User: An arginine stands out among the glutamates and isoleucines of a mostly helical site on my target, the MTTase N-terminal domain of ribosomal protein uS12 methylthiotransferase RimO from Thermoanaerobacter sp.

Target: KNVGIISLGCHKNTIDSEKMLAILKEKGYNIVNDENKADILIINTCGFIEDAKRESIECIIEMGKLKKHRLKYLIATGCLSERYNKELLKELPELDAVIGTGDFHKIAEVIEKIEK

Starting nanobody: EVQLVESGGGLVQPGGSLRLSCAASGFTFSFYYMSWVRQAPGKGLEWIGRILGQILIDYNPSLKSLVTISRDNSKNTLYLQMNSLRAEDTATYYCARAPVSYPSSGDDLDALDYWGQGTTVTVSS

Predicted starting complex, target first:
């Protein structure tokens, strides 16, 4: 399975994205840098300021269009996901899972659950 | 077919309040910014604000204290609540939509791809 990640906003998100990719690579996922080739796409969101919140939501909606093609699962993580967890799932049906900032280490477990 | 139909316009006294509605059909409501724009007689278009989902609401700073934008997803309806109306708020009010893009392509009139026919609000004593 091909897994892509889009890291938005801040330096902390870049570090957390690298940790998630390391976990997924150890589990045997193939990491891709082209979202069009991903079966699973992770968007590591930022909601620290209004512009970052807008960027994160726009990214989720735009990447959700890929589910008409190759993309099977779309996952949001990061601080916007921590703050607006229930609202994101309700308002953005293209999301298959929303992971808070304290749960990055569970990324492989979350992917395994949505695949079932 | 995309359709946007405004309603709720009419005559209102200065200081009054009015709620406009925009019924949307023919598209997935949650995938688009929905916007309100107005045009006073003999004037250009004035952007009022926009909403995406229930999470992102942007307003024209000069109108922010006078208006509230909301939506009801169960009815596919966009709302504009206007309070403390003045004669200068007399205008035709339009709802319009814009596609979401990433990276963002803009948040003004250039992005609006479909417009309603408008509903007229007259504020007069």
């Amino acid at each position: 399975k091909n897994v892509g990640i889009i890291s938005l906003g801040c330096h902390k998100n870049t570090i957390d994205s690298e940790k998630m990719l390391a976990i997924l690579k150890e589990k045997g996922y193939n990491i891709v840098n082209d979202e069009n080739k991903a079966d699973i796409l992770i968007i590591n969101t930022c909601g620290f300021i209004e512009d970052a919140k807008r960027e994160s939501i726009e990214c989720i909606i735009e990447m959700g269009k890929l589910k008409k093609h190759r993309l099977k699962y779309l996952i949001a993580t990061g601080c916007l996901s921590e703050r607006y967890n229930k609202e994101l799932l309700k308002e953005l049906p293209e999301l298959d899972a929303v992971i808070g900032t304290g749960d990055f280490h569970k990324i492989a477990e979350v992917i395994e659950k949505i695949e079932k | 077919e995309v359709q946007l139909v405004e309603s709720g316009g009419g005559l209102v006294q200065p200081g009054g309040s009015l709620r406009l509605s925009c019924a949307a059909s023919g598209f997935t409501f949650s995938f688009y910014y929905m916007s309100w724009v107005r045009q006073a007689p003999g004037k250009g278009l004035e952007w009022i604000g926009r909403i995406l989902g229930q999470i992102l609401i942007d307003y024209n700073p000069s109108l922010k204290s006078l208006v509230t934008i909301s939506r009801d997803n169960s009815k596919n309806t966009l709302y504009l609540q206007m309070n403390s109306l003045r004669a200068e708020d007399t205008a035709t009010y339009y709802c319009a939509r814009a596609p979401v893009s990433y990276p963002s392509s803009g948040d003004d009139l250039d992005a609006l791809d479909y417009w309603g026919q408008g509903t007229t609000v007259t504020v007069s004593s």

How do they meet?

Advisor: Every structure and outcome here is predicted, and none is measured. That arginine, target R54, forms a salt bridge with binder D58. Other CDR2 residues lie against target K53, I57, I61 and E91, while CDR1 and CDR3 converge on target E58. Each variant is compared with the parent, the best design so far.

User: Binder V100 rests against target E58 and I61, and binder S101 grazes target E58 and E62. What's the binding outcome of V100P with S101D?

Advisor: A predicted reduction, with no reliable pose. Proline may constrain CDR3, or aspartate may repel the glutamates, but the effects can't be separated.

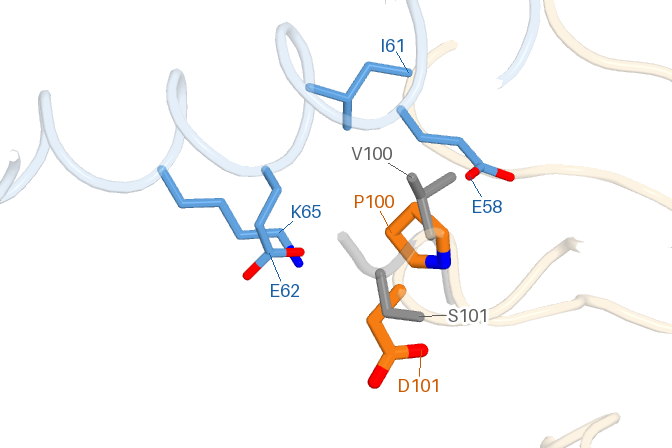
V100P and S101D are overlaid on the parent's pose near target E58, I61, E62 and K65, with old side chains gray, new ones orange and target residues blue. Dashes in these pictures mark polar contacts in a single prediction; the description keeps to bonds found in a majority of the models.

User: Would you expect S101N alone, at that lightly touching serine, to help the binder engage?

Advisor: No, it should hinder engagement, and the model finds no convincing placement. The serine's sparse contacts don't explain this; perhaps the loop needs a small residue.

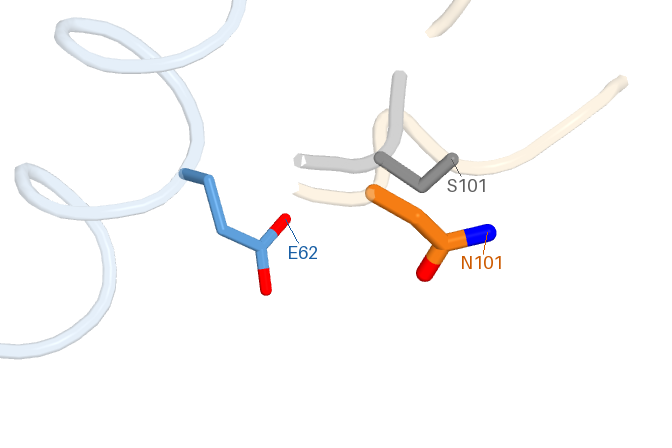
S101N is shown beside target E62.

User: In CDR2, Q54 leans on target E91. Any binding penalty from Q54S?

Advisor: None; it's a predicted bonus, and the edit is carried forward. Serine hydrogen-bonds to target E91 through both backbone and side chain, while binder F31 gains contact with target L92, and binder I55 with target E87. The shorter side chain probably lets the loop settle closer.

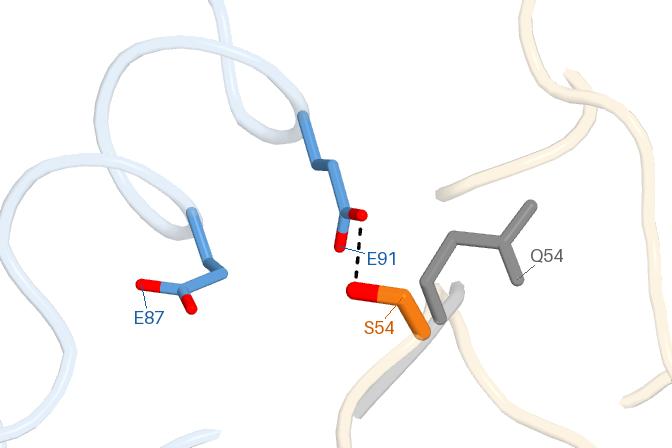
Q54S is shown with target E87 and E91.

User: Binder R50 sits near another positive charge, target R54. True or false: R50Q makes the binder weaker.

Advisor: True, it is predicted to weaken. Glutamine only brushes target R54, which gains a hydrogen bond from binder Y33. Relieving repulsion looks helpful, so these contacts leave the loss unexplained.

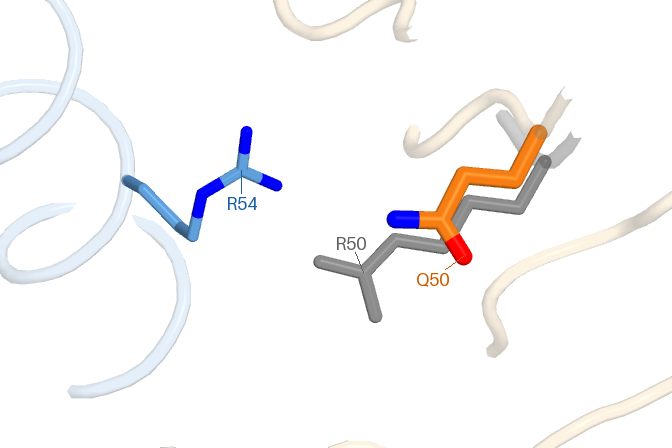
R50Q is shown beside target R54.

User: In CDR3, Y102 lies across target L8, E55, E58, C59 and E62, while binder S104 skims target E58. What comes of Y102R with S104V?

Advisor: A large reduction in predicted binding, without a dependable pose. Losing the broad aromatic contact is a plausible cause, though valine may contribute.

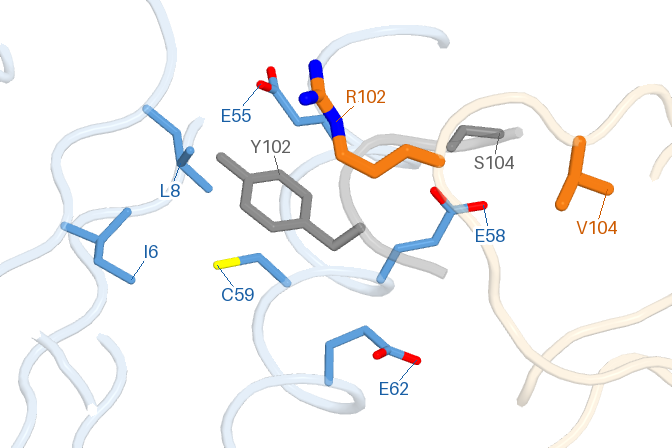
Y102R and S104V are shown with target I6, L8, E55, E58, C59 and E62.

User: Binder D58 makes the salt bridge to target R54. Would you expect D58E to help?

Advisor: No, it should hinder engagement severely, and no trustworthy pose is predicted. The charge is unchanged, so the extra methylene probably puts the carboxylate out of position.

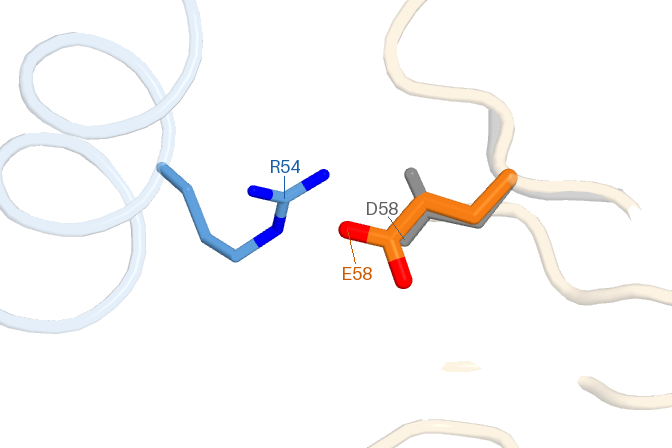
D58E is overlaid on the parent's pose beside target R54.

User: Binder L52, in CDR2, nestles against target I57 and I61. Any penalty from L52D?

Advisor: Yes, a heavy predicted penalty, with the binder's placement left uncertain. Burying aspartate against isoleucines likely strips away its water without offering a polar partner.

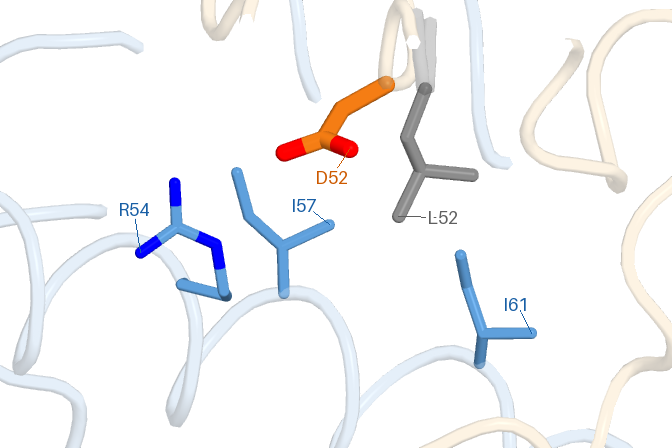
L52D is overlaid on the parent's pose near target R54, I57 and I61.

User: Binder S104 hardly reaches target E58. True or false: S104N weakens binding.

Advisor: False; predicted binding barely shifts, and the parent stays. Asparagine is equally peripheral. Binder S105 gains a hydrogen bond to target E58 as binder Y33 loses packing there, and binder F31 meets target I61. These adjustments may cancel out.

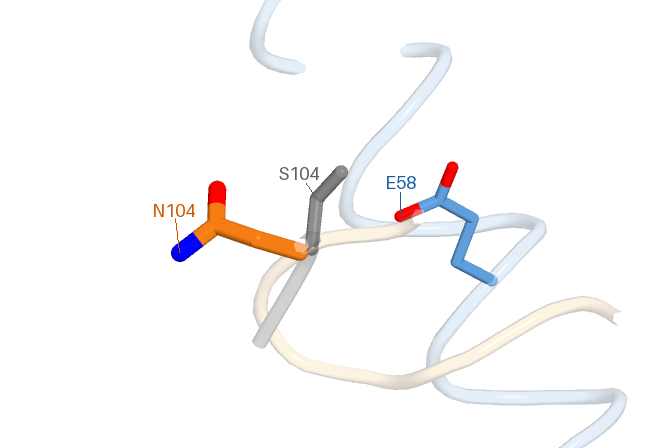
S104N is shown beside target E58.

User: Binder S54 hydrogen-bonds to target E91, and binder S101 borders target E58 and E62. What's the outcome of S54K with S101R?

Advisor: A steep drop in predicted binding, with no settled pose. Although both new charges complement the nearby glutamates, either long side chain may be too bulky to replace serine.

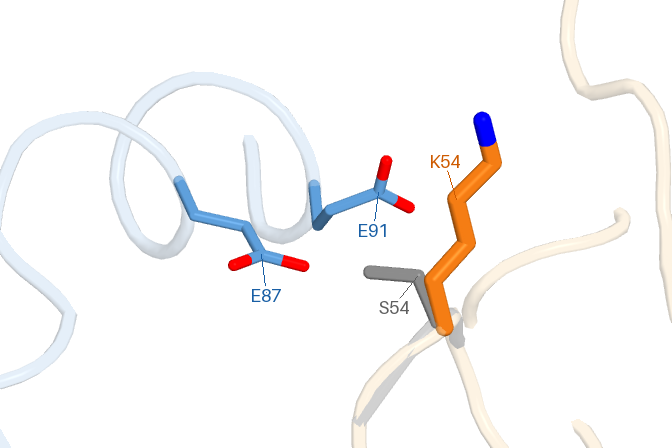
S54K is shown with target E87 and E91.

User: In CDR1, S30 hydrogen-bonds to the backbone of target E91. Binder I55 contacts target K53, I57, Y84 and E87. Should S30H with I55D help?

Advisor: No, the pair is expected to hinder engagement greatly, and no clear pose emerges. Aspartate may sacrifice nonpolar packing and repel target E87, but histidine's share is unknown.

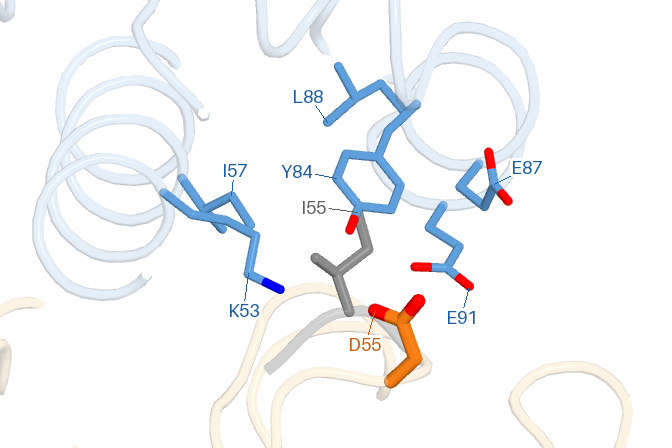
I55D is overlaid on the parent's pose among target K53, I57, Y84, E87, L88 and E91.

User: Binder R50 neighbors target R54, and binder Y102 covers the patch around target C59. Any penalty from R50Q with Y102K?

Advisor: Yes, a large predicted one, with no reliable placement. R50Q alone costs less, suggesting that swapping the aromatic ring for lysine adds harm.

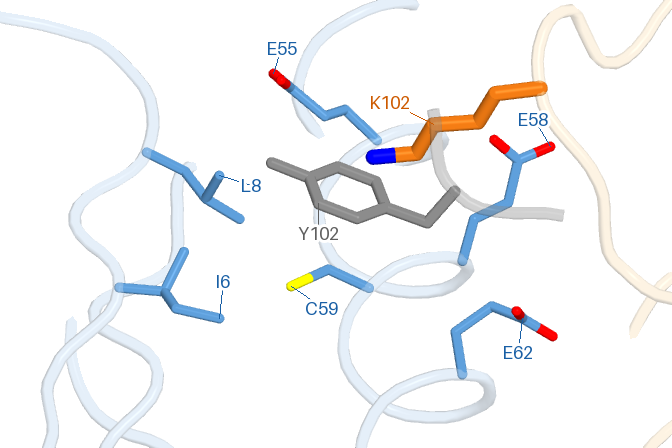
Y102K is overlaid on the parent's pose near target I6, L8, E55, E58, C59 and E62.

User: In CDR1, F31 rests on the target loop at L92, P93 and E94. True or false: F31T makes the binder weaker.

Advisor: False, it is predicted to bind more strongly, and this variant becomes the parent. Threonine touches target I61 instead. Binder S30 gains packing against target E91, while binder Y102 loses target L8. A smaller residue may let CDR1 sit more comfortably.

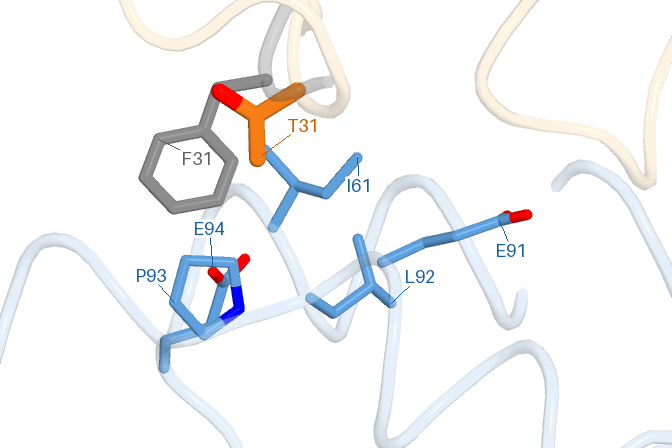
F31T is shown with target I61, E91, L92, P93 and E94.

User: Binder G53, in CDR2, only grazes target E91. What's the binding outcome of G53K?

Advisor: A predicted reduction. Lysine lies against target I61, E91 and L92, hydrogen-bonds to the E91 backbone and forms a salt bridge with target E94. However, binder S30 loses target E91, and binder T31 loses target I61. Displacing CDR1 may cost more than the new contacts return.

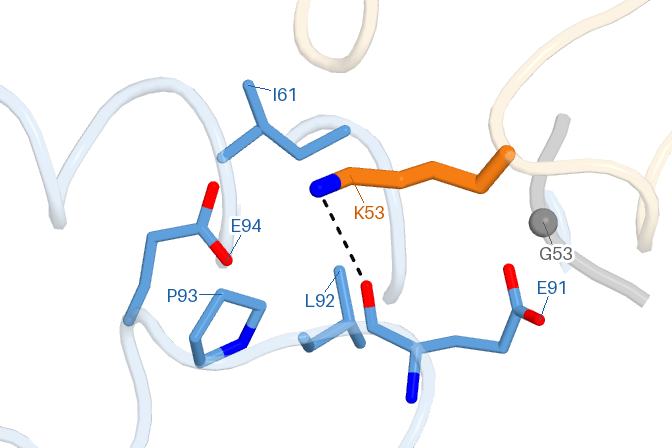
G53K is shown with target I61, E91, L92, P93 and E94.

User: Binder S54 hydrogen-bonds to target E91, and binder V100 sits against target E58 and I61. Would you expect S54R with V100R to help?

Advisor: No, predicted engagement is far poorer. The pose shifts, forming salt bridges from binder R54 to target E87, binder R100 to target E94, and binder R50 to target E58. Yet the valine's packing disappears, and binder S30 and T31 again lose target E91 and I61. Salt bridges apparently cannot make up for the disturbed fit.

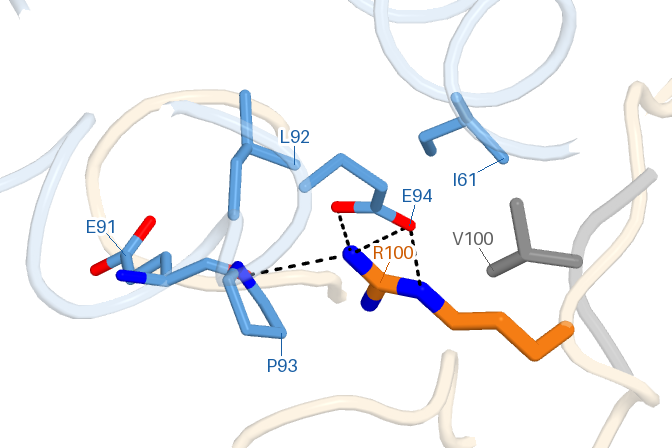
V100R is shown near target I61, E91, L92, P93 and E94, with the parent overlaid on the new pose.

User: In CDR1, Y33 hydrogen-bonds to target E58. Any penalty from Y33H?

Advisor: Yes, a severe one in the prediction, which yields no credible pose. Histidine is shorter and probably cannot reach as the tyrosine hydroxyl does.

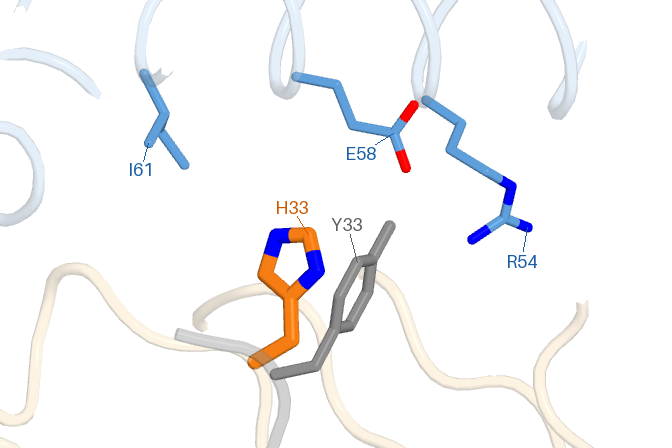
Y33H is overlaid on the parent's pose near target R54, E58 and I61.

User: Binder G53 has little contact with target E91, while binder L56 lies along target K53, R54 and I57. True or false: G53L with L56I weakens binding.

Advisor: False, predicted binding strengthens, and both edits are kept. Leucine reaches target I57, E91 and L92, while isoleucine retains its predecessor's partners. Binder I55 gains a backbone hydrogen bond to target K53 but loses target L88, and binder N73 replaces binder S30 in bonding to the target E91 backbone. Leucine may fill a nonpolar gap, though neither edit is isolated.

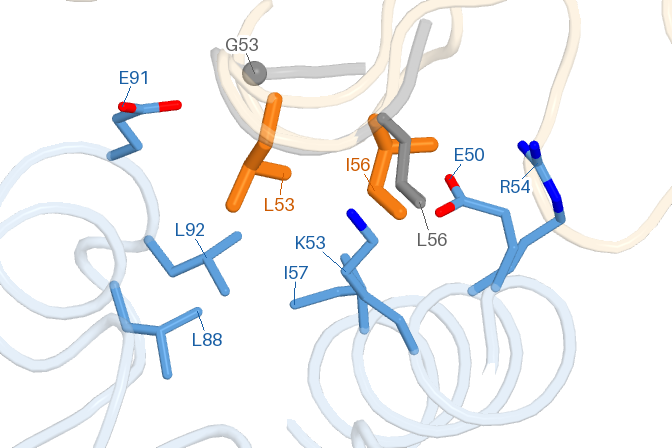
G53L and L56I are shown with target E50, K53, R54, I57, L88, E91 and L92.

User: Which design ranks highest overall?

Advisor: The one carrying F31T, G53L, Q54S and L56I. Its predicted binding is far better than the starting design's, with moderate confidence in the interface.

Its sequence: EVQLVESGGGLVQPGGSLRLSCAASGFTFSTYYMSWVRQAPGKGLEWIGRILLSIIIDYNPSLKSLVTISRDNSKNTLYLQMNSLRAEDTATYYCARAPVSYPSSGDDLDALDYWGQGTTVTVSS

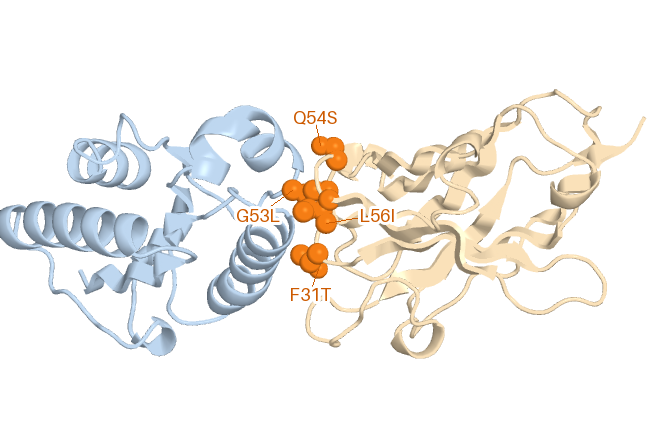
The whole complex shows the target in pale blue and the binder in pale orange, with side chains that differ from the start as orange spheres.

User: What does this target want from a binder?

Advisor: The predictions favor nonpolar side chains at binder L52, L53, I55, I56 and V100, covering target I57, I61 and their surroundings. They also favor polar partners of suitable length: binder D58 for target R54, binder Y33 for target E58, and binder S54 for target E91. At binder position 31, threonine is preferred to phenylalanine.

They support keeping binder R50 and S101, although contacts don't show why. The case for binder Y102 is less direct, since it is only replaced alongside other edits and is not among the final design's main contacts.

They disfavor charged residues in the nonpolar patch, a longer acid at binder position 58, and lysine or arginine added merely because glutamates are near. On this surface, modelled fit seems to matter more than extra salt bridges.